# An antibody Fv against TonB, swap by swap

The target is the energy transducer TonB from Sphingosinithalassobacter, possibly just one domain of it. The site combines a helix, neighboring strands and a short loop.

Target sequence: MLIASLLILATQDAAAAATPIDQAKWITAAQYPQGARDAGEEGTVGYVLLVDAEGKVTNCAISRPTRSWRLDTATCRILRERARFTPARDAQGRAVPGRFEGAFTWQLAR

Starting Fv: VH: EVQLVESGGGVVQPGRSLRLSCAASGFTFSKRFMHWVRQAPGRGLEWVAVIYYDDSYKHYVDSVKGRFTISRDNSKNTLYLQMNSLRAEDTAVYFCASSGEDDILTIAYWGQGTLVTVSS VL: DIQMTQSPSSLSASVGDRVTITCRASQSIYQFLNWYQQKPGKAPNLLIFAASSLQSGVPSRFSGSGSGTEFTLTISSLQPEDFAAYYCLQNDEFPLTFGQGTRLEIK

Binder residues are marked HC (heavy chain) or LC (light chain) and numbered sequentially along each chain. Unmarked residues belong to the target.

At the outset, the third HC loop lies against the strand residues Ala61 and Ile62, while HC aromatics cover Pro65 and Arg67 in the target's loop. The LC meets the helix at Thr73, Cys76, Arg77 and Arg80, and both chains surround Trp69.

All structures, and all verdicts on whether a swap strengthens, weakens or preserves binding, are computed rather than measured. Each step starts from the baseline, the best design so far.

## The helix and Trp69

Q: What does HC Glu101→Ile / LC Phe32→Val do?

A: The predicted effect is negative, so the baseline stays. LC Phe32 rests on Thr73 and Cys76, whereas valine only grazes Thr73. HC position 101 has no stable contact either way. The binder shifts, gaining a salt bridge from LC Glu93 to Arg70 but losing the backbone hydrogen bond between HC Ile104 and Ile62. Valine may be too small to brace the helix.

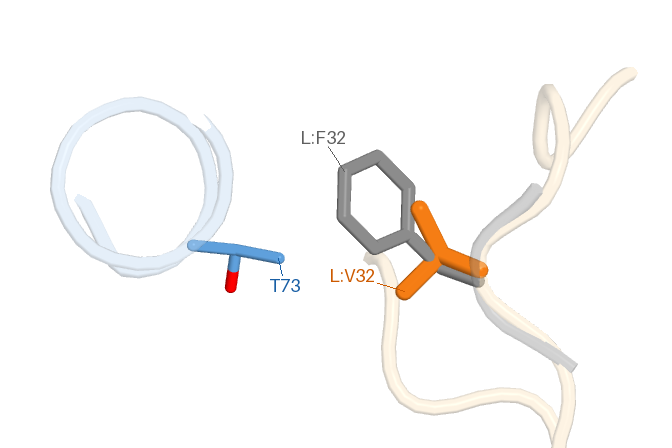
LC Phe32→Val beside Thr73, with the old side chain gray, the new one orange and the target blue. Dashes in these pictures mark polar contacts in a single prediction; the discussion ignores those that don't recur across predictions.

Q: How does LC Glu93→Phe / LC Leu96→Phe fare?

A: It is expected to hurt badly. In the baseline, LC Leu96 sits against Trp69 and LC Glu93 just brushes it. Two extra rings might crowd the tryptophan, but the variant cannot be placed reliably enough to tell.

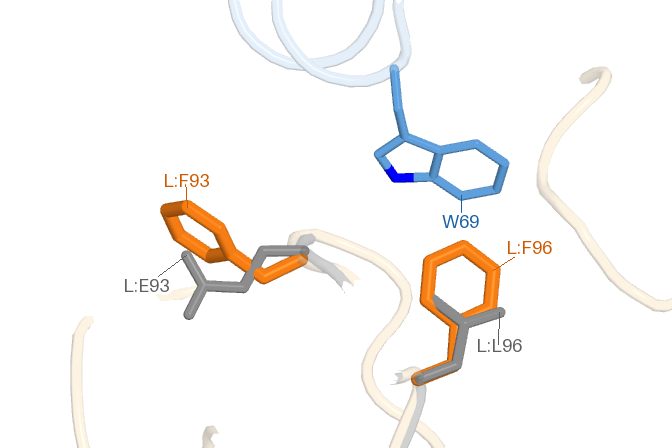
LC Glu93→Phe / LC Leu96→Phe around Trp69.

Q: And LC Tyr30→Lys / LC Phe94→Tyr?

A: This step is predicted to be neutral and is not kept. The original rings lie against Arg77 and Trp69, respectively. Neither replacement holds a steady contact, and the binder sits differently. The contacts do not explain why this costs so little.

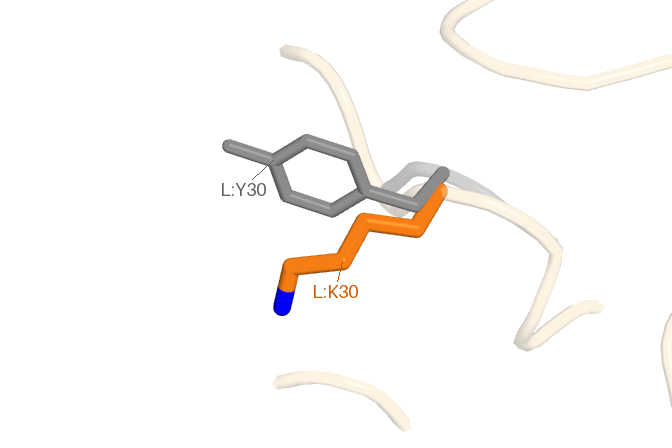
LC Tyr30→Lys, with no target residue near enough to draw.

## Between strand and helix

Q: What follows from HC Asp103→Asn / HC Ile104→Val?

A: The pair is predicted to stabilize the complex and becomes the baseline. HC Asn103 stays against Ala61, though without the aspartate's hydrogen bond to the Ile62 backbone. HC Val104 keeps both the backbone pairing with Ile62 and the packing against Ile62 and Pro65. Neither adds a contact, so the reason is unclear; a neutral amide may be easier to bury than a carboxylate.

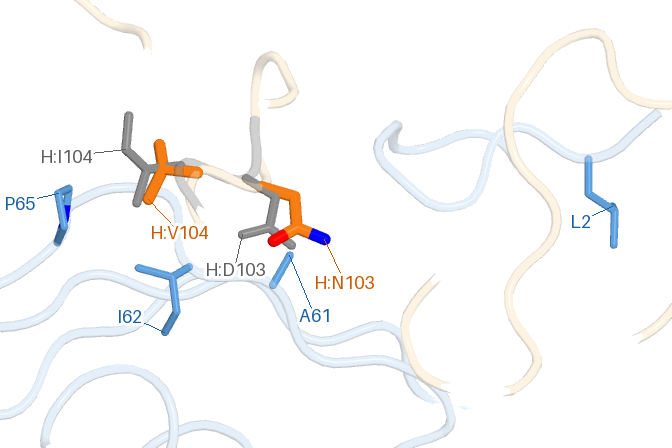
HC Asp103→Asn / HC Ile104→Val beside Ala61, Ile62 and Pro65.

Q: What about HC Leu105→Ile / LC Phe32→Ile?

A: The predicted effect is strongly negative, and no dependable pose emerges. In the baseline, HC Leu105 spans strand and helix, touching Ile62, Trp69, Asp72 and Thr73, while LC Phe32 covers Thr73, Cys76 and Arg77. Isoleucine is also hydrophobic but branches near the backbone, so shape may be the problem.

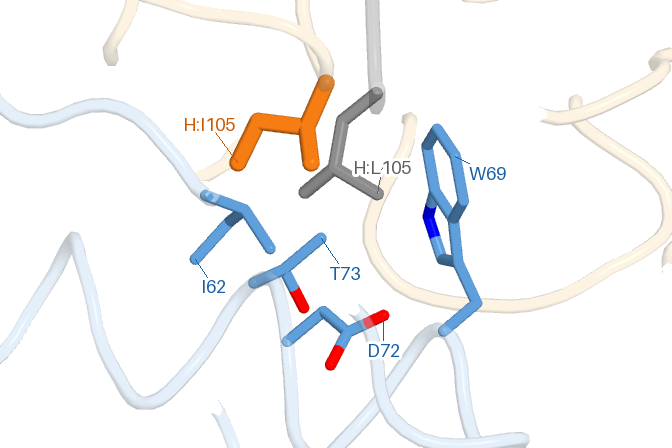
HC Leu105→Ile among Ile62, Trp69, Asp72 and Thr73.

Q: How does HC Asn103→Phe / LC Phe32→Ile compare with the baseline?

A: It is predicted to be highly deleterious. HC Phe103 still meets Ala61, but LC Ile32 reaches only Thr73. The binder shifts, breaking hydrogen bonds from HC Val104 to Ile62, LC Gln31 to Cys76 and LC Asp92 to Trp69. Either added bulk at the strand or lost coverage of the helix could be responsible.

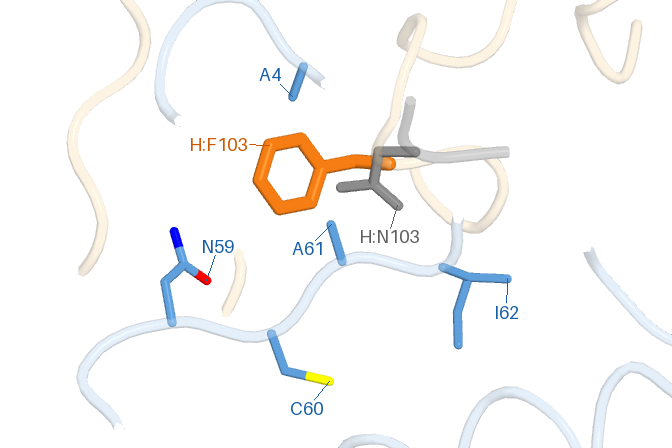
HC Asn103→Phe near Asn59, Cys60, Ala61 and Ile62.

Q: What happens with LC Ser52→Asn / LC Asn91→Gln?

A: These swaps are predicted to destabilize the complex severely, leaving its geometry uncertain. LC Ser52 only skims Arg80 in the baseline, and LC Asn91 hydrogen-bonds to Trp69 through its own backbone. Glutamine has the same backbone atoms, so the contacts offer no clear cause.

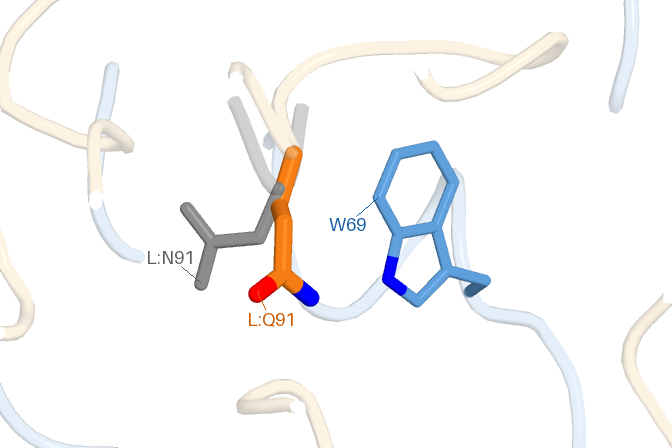
LC Asn91→Gln next to Trp69.

Q: Where does LC Phe32→Leu / LC Leu54→Ser lead?

A: It is expected to hurt a great deal. LC Leu32 retains Thr73 but gives up Cys76 and Arg77, and neighboring LC Gln31 loses its hydrogen bond to the Cys76 backbone. LC position 54 has no steady contact before or after. This suggests that a broad, flat ring covers the helix better than an aliphatic group, although LC Ser54 could act indirectly.

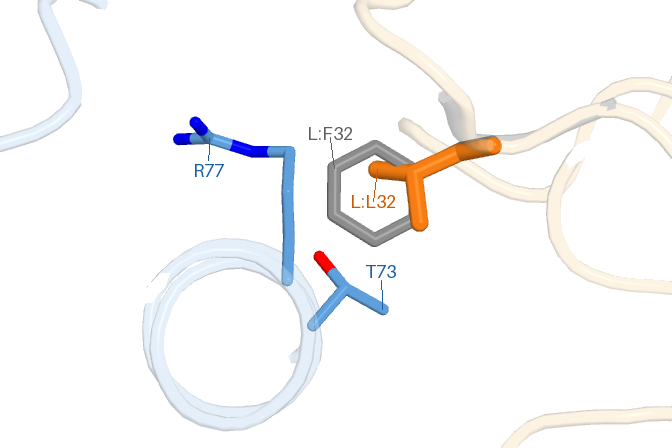
LC Phe32→Leu beside Thr73 and Arg77.

Q: What comes of HC Leu105→Trp / LC Gln55→Pro?

A: A large negative effect is predicted, with no trustworthy pose. Tryptophan may not fit the space HC Leu105 occupies between Ile62 and the helix. LC Gln55 has no lasting target contact, but proline restricts the backbone and could disturb the binder itself.

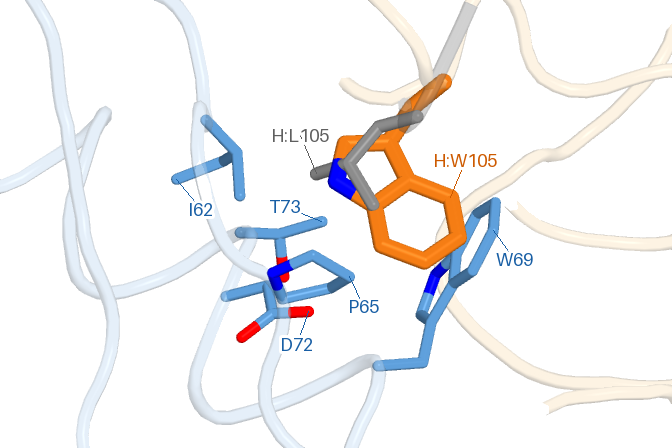
HC Leu105→Trp among Ile62, Pro65, Trp69, Asp72 and Thr73.

## The edges of the site

Q: What is the effect of HC Asp102→Glu / LC Ser56→Gly?

A: It is predicted to be beneficial, and both swaps enter the baseline. HC Asp102 only brushes Ala61, Ile62 and Ser63. Glutamate, one methylene longer, rests on Ser63 and forms a salt bridge with Arg99, though it also approaches the like charge of the target's Glu101. LC position 56 holds no contact either way, so the added reach is the likelier explanation.

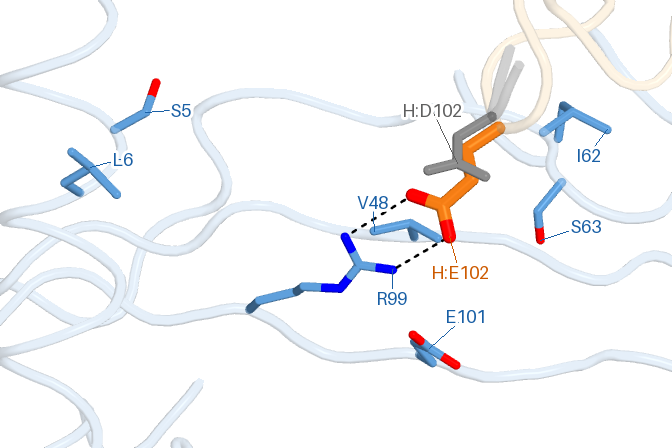
HC Asp102→Glu near the target's Ser63, Arg99 and Glu101.

Q: How about LC Gly56→Ser / LC Phe94→Leu?

A: The predicted effect is neutral, and the baseline stands. Leucine lies against Trp69 as phenylalanine does. The LC Asp92 backbone trades its hydrogen bond with Trp69 for one with Thr73, while LC bonds to Cys76 and Asn59 disappear. Restoring the serine at no apparent cost supports a role for HC Glu102 in the previous step, unless these two swaps offset each other.

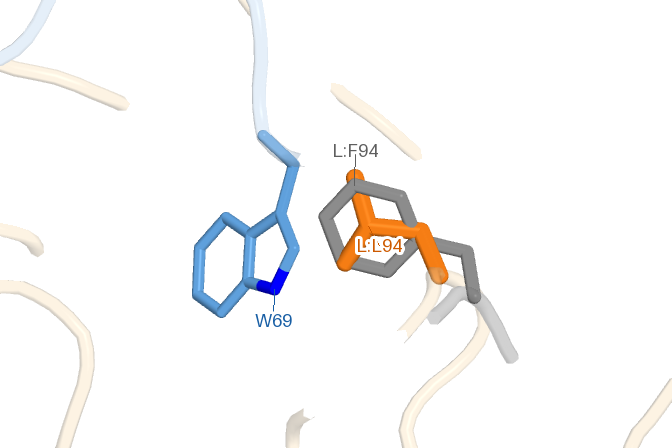
LC Phe94→Leu beside Trp69.

## The Pro65–Arg67 loop and its neighbors

Q: What should we expect from HC Tyr53→Asp / HC Gly100→Ser?

A: The step is predicted to be deleterious. HC Asp53 gains a salt bridge with Arg67 but gives up the ring's packing against Pro65. Hydrogen bonds from HC Tyr57 to Arg67 and LC Gln31 to Cys76 also go, while HC position 100 remains without a stable contact. An ion pair, which competes with water, may not repay lost nonpolar packing.

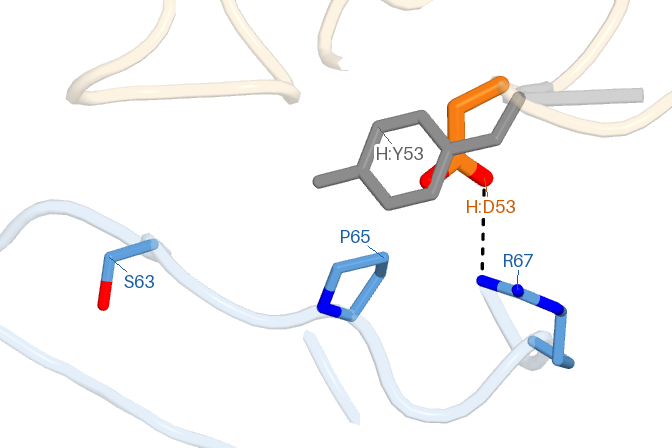
HC Tyr53→Asp near Ser63, Pro65 and Arg67.

Q: How does HC Leu105→Tyr / LC Phe32→His turn out?

A: It is predicted to destabilize the complex greatly, and the binder cannot be positioned with confidence. Both original residues press on the helix around Thr73. Tyrosine is bulkier than leucine, and histidine is smaller and more polar than phenylalanine, so either could spoil the fit.

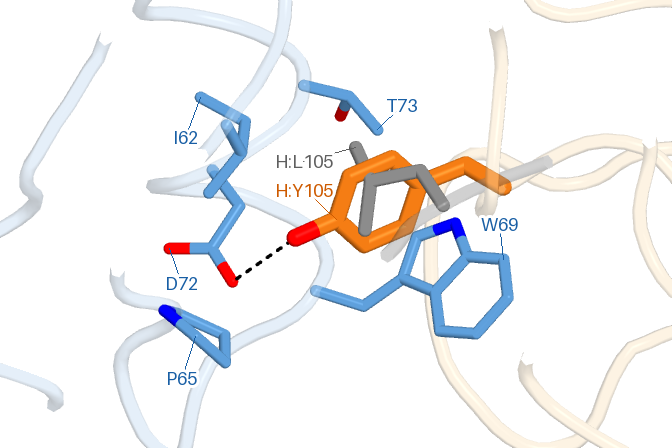
HC Leu105→Tyr among Ile62, Pro65, Trp69, Asp72 and Thr73.

Q: What does HC Tyr57→Asp / LC Glu93→Gly bring?

A: The predicted effect is sharply negative. HC Asp57 still lies against Arg67, with a salt bridge replacing the hydrogen bond, and LC position 93 still grazes Trp69. Elsewhere, LC Asp92 loses its backbone bond to Trp69 and LC Ser53 its bond to Asn59. Glycine may loosen its loop, though the contacts hardly account for so large a penalty.

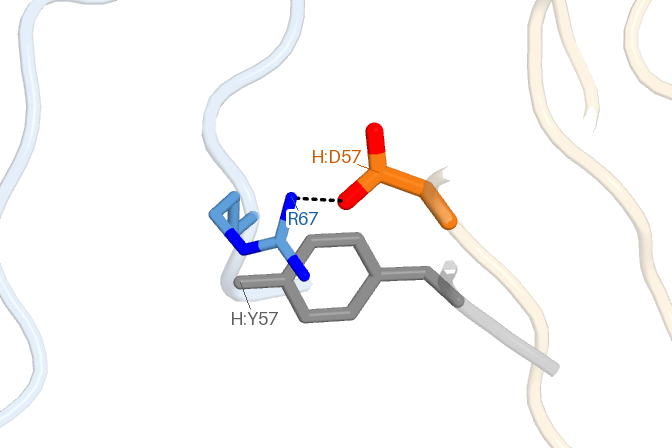
HC Tyr57→Asp next to Arg67.

Q: And HC Phe33→Lys / HC Glu101→Ser?

A: This pair is expected to hurt severely and yields no reliable pose. In the baseline, HC Phe33 bridges Pro65 and Trp69, whereas HC Glu101 scarcely reaches Ser63. A flexible, charged lysine is plausibly a poor partner for those two rings.

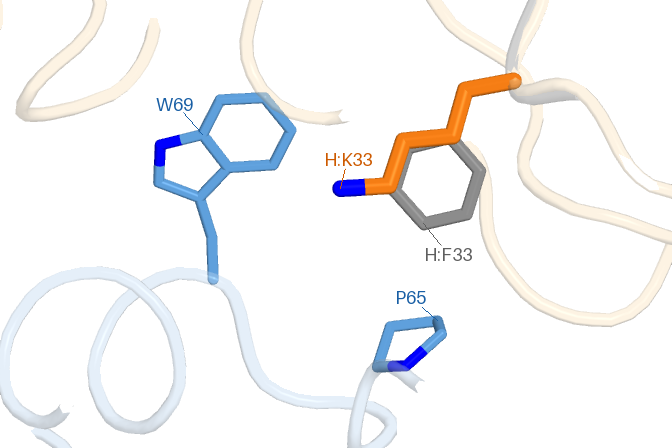
HC Phe33→Lys beside Pro65 and Trp69.

Q: What happens with HC Tyr53→Trp / HC Tyr57→Thr / LC Asn91→Tyr / LC Glu93→Asp?

A: Together they are expected to help, and all four join the baseline. HC Trp53 extends the packing from Pro65 to Thr66 and Arg67. HC Thr57 no longer lies against Arg67 but still hydrogen-bonds to it, and HC Asp54 gains a salt bridge there.

LC Tyr91 keeps the backbone bond to Trp69 and now packs against it too, while LC Asp93 stays marginal. Trp69 gains a backbone hydrogen bond with HC Tyr52 but loses its bond to LC Asp92 and its close packing with LC Leu96. Broader aromatic coverage may explain the gain, but no swap is isolated.

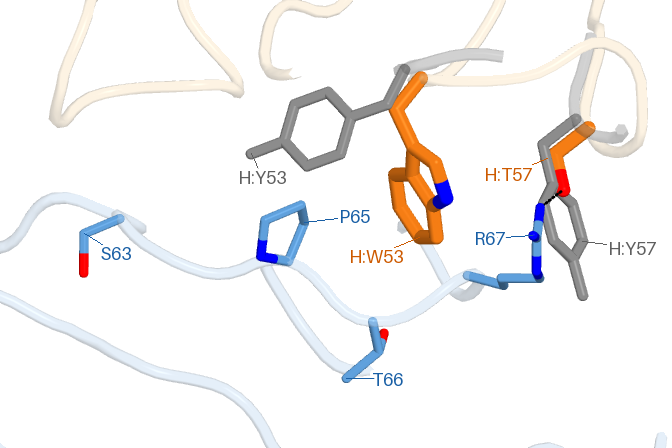
HC Tyr53→Trp / HC Tyr57→Thr along Ser63, Pro65, Thr66 and Arg67.

Q: How does HC Trp53→Asn / HC Ser56→Asp / LC Phe94→Pro / LC Leu96→Phe fare?

A: It is predicted to destabilize the complex. HC Asn53 merely skims Pro65, and HC Asp56 loses the serine's faint contact with Arg67 despite its complementary charge. LC Pro94 maintains packing against Trp69, and LC Phe96 meets it more fully than leucine does. Uncovering the target's loop thus seems the likeliest cost.

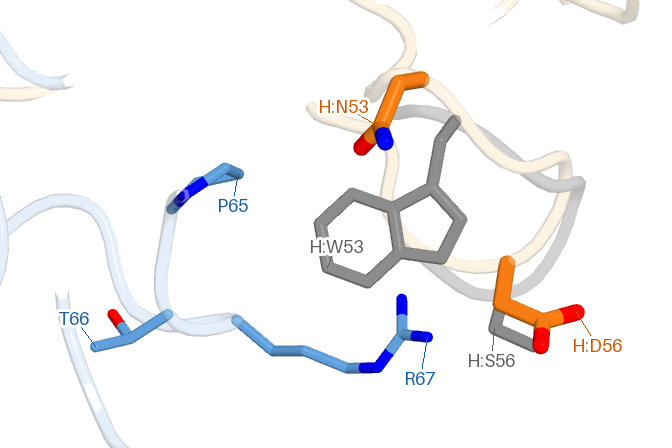
HC Trp53→Asn / HC Ser56→Asp near Pro65, Thr66 and Arg67.

Q: What follows from HC Ser56→Glu / HC Glu102→Pro / HC Val104→Ser / LC Phe32→Asn?

A: The combination is predicted to be strongly deleterious, with no credible pose. HC Ser56 is peripheral, but the other swaps remove the charge paired with Arg99, the nonpolar group against Ile62 and Pro65, and the ring on the helix. Any of these losses could contribute.

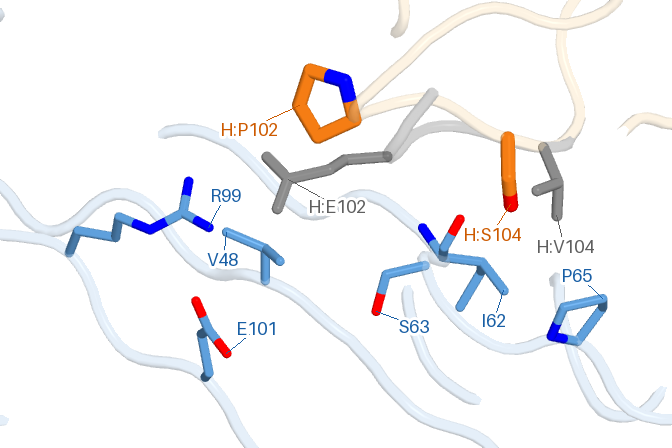
HC Glu102→Pro / HC Val104→Ser near the target's Ile62, Pro65, Arg99 and Glu101.

## The whole interface

The best design carries HC Tyr53→Trp / HC Tyr57→Thr / HC Asp102→Glu / HC Asp103→Asn / HC Ile104→Val and LC Ser56→Gly / LC Asn91→Tyr / LC Glu93→Asp. It is predicted to bind far better than the start, with a confidently modelled interface.

Its sequence: VH: EVQLVESGGGVVQPGRSLRLSCAASGFTFSKRFMHWVRQAPGRGLEWVAVIYWDDSTKHYVDSVKGRFTISRDNSKNTLYLQMNSLRAEDTAVYFCASSGEENVLTIAYWGQGTLVTVSS VL: DIQMTQSPSSLSASVGDRVTITCRASQSIYQFLNWYQQKPGKAPNLLIFAASSLQGGVPSRFSGSGSGTEFTLTISSLQPEDFAAYYCLQYDDFPLTFGQGTRLEIK

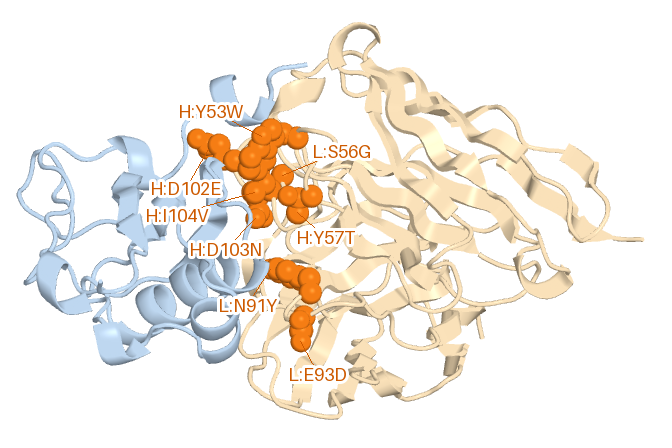
The whole final complex, with the target pale blue, the binder pale orange and side chains that differ from the start as orange spheres.

The predictions favor well-fitted nonpolar packing, with HC Leu105 between strand and helix and LC Phe32 across Thr73, Cys76 and Arg77. Every step replacing either is expected to hurt, although each includes another swap. Around Trp69 they favor the rings of HC Phe33, HC Tyr52 and LC Tyr91, with more latitude at LC position 94. The Pro65–Arg67 loop appears to prefer a broad aromatic at HC position 53, with HC Asp54 and HC Thr57 as polar partners for Arg67. Along the strands, the favored combination is neutral HC Asn103, compact HC Val104 pairing its backbone with Ile62, and an acid at HC position 102 long enough to reach Arg99.

They argue against reshaping HC Leu105, shrinking LC Phe32, placing charged or polar groups on the nonpolar patches, and giving up packing on Pro65 merely to gain a salt bridge.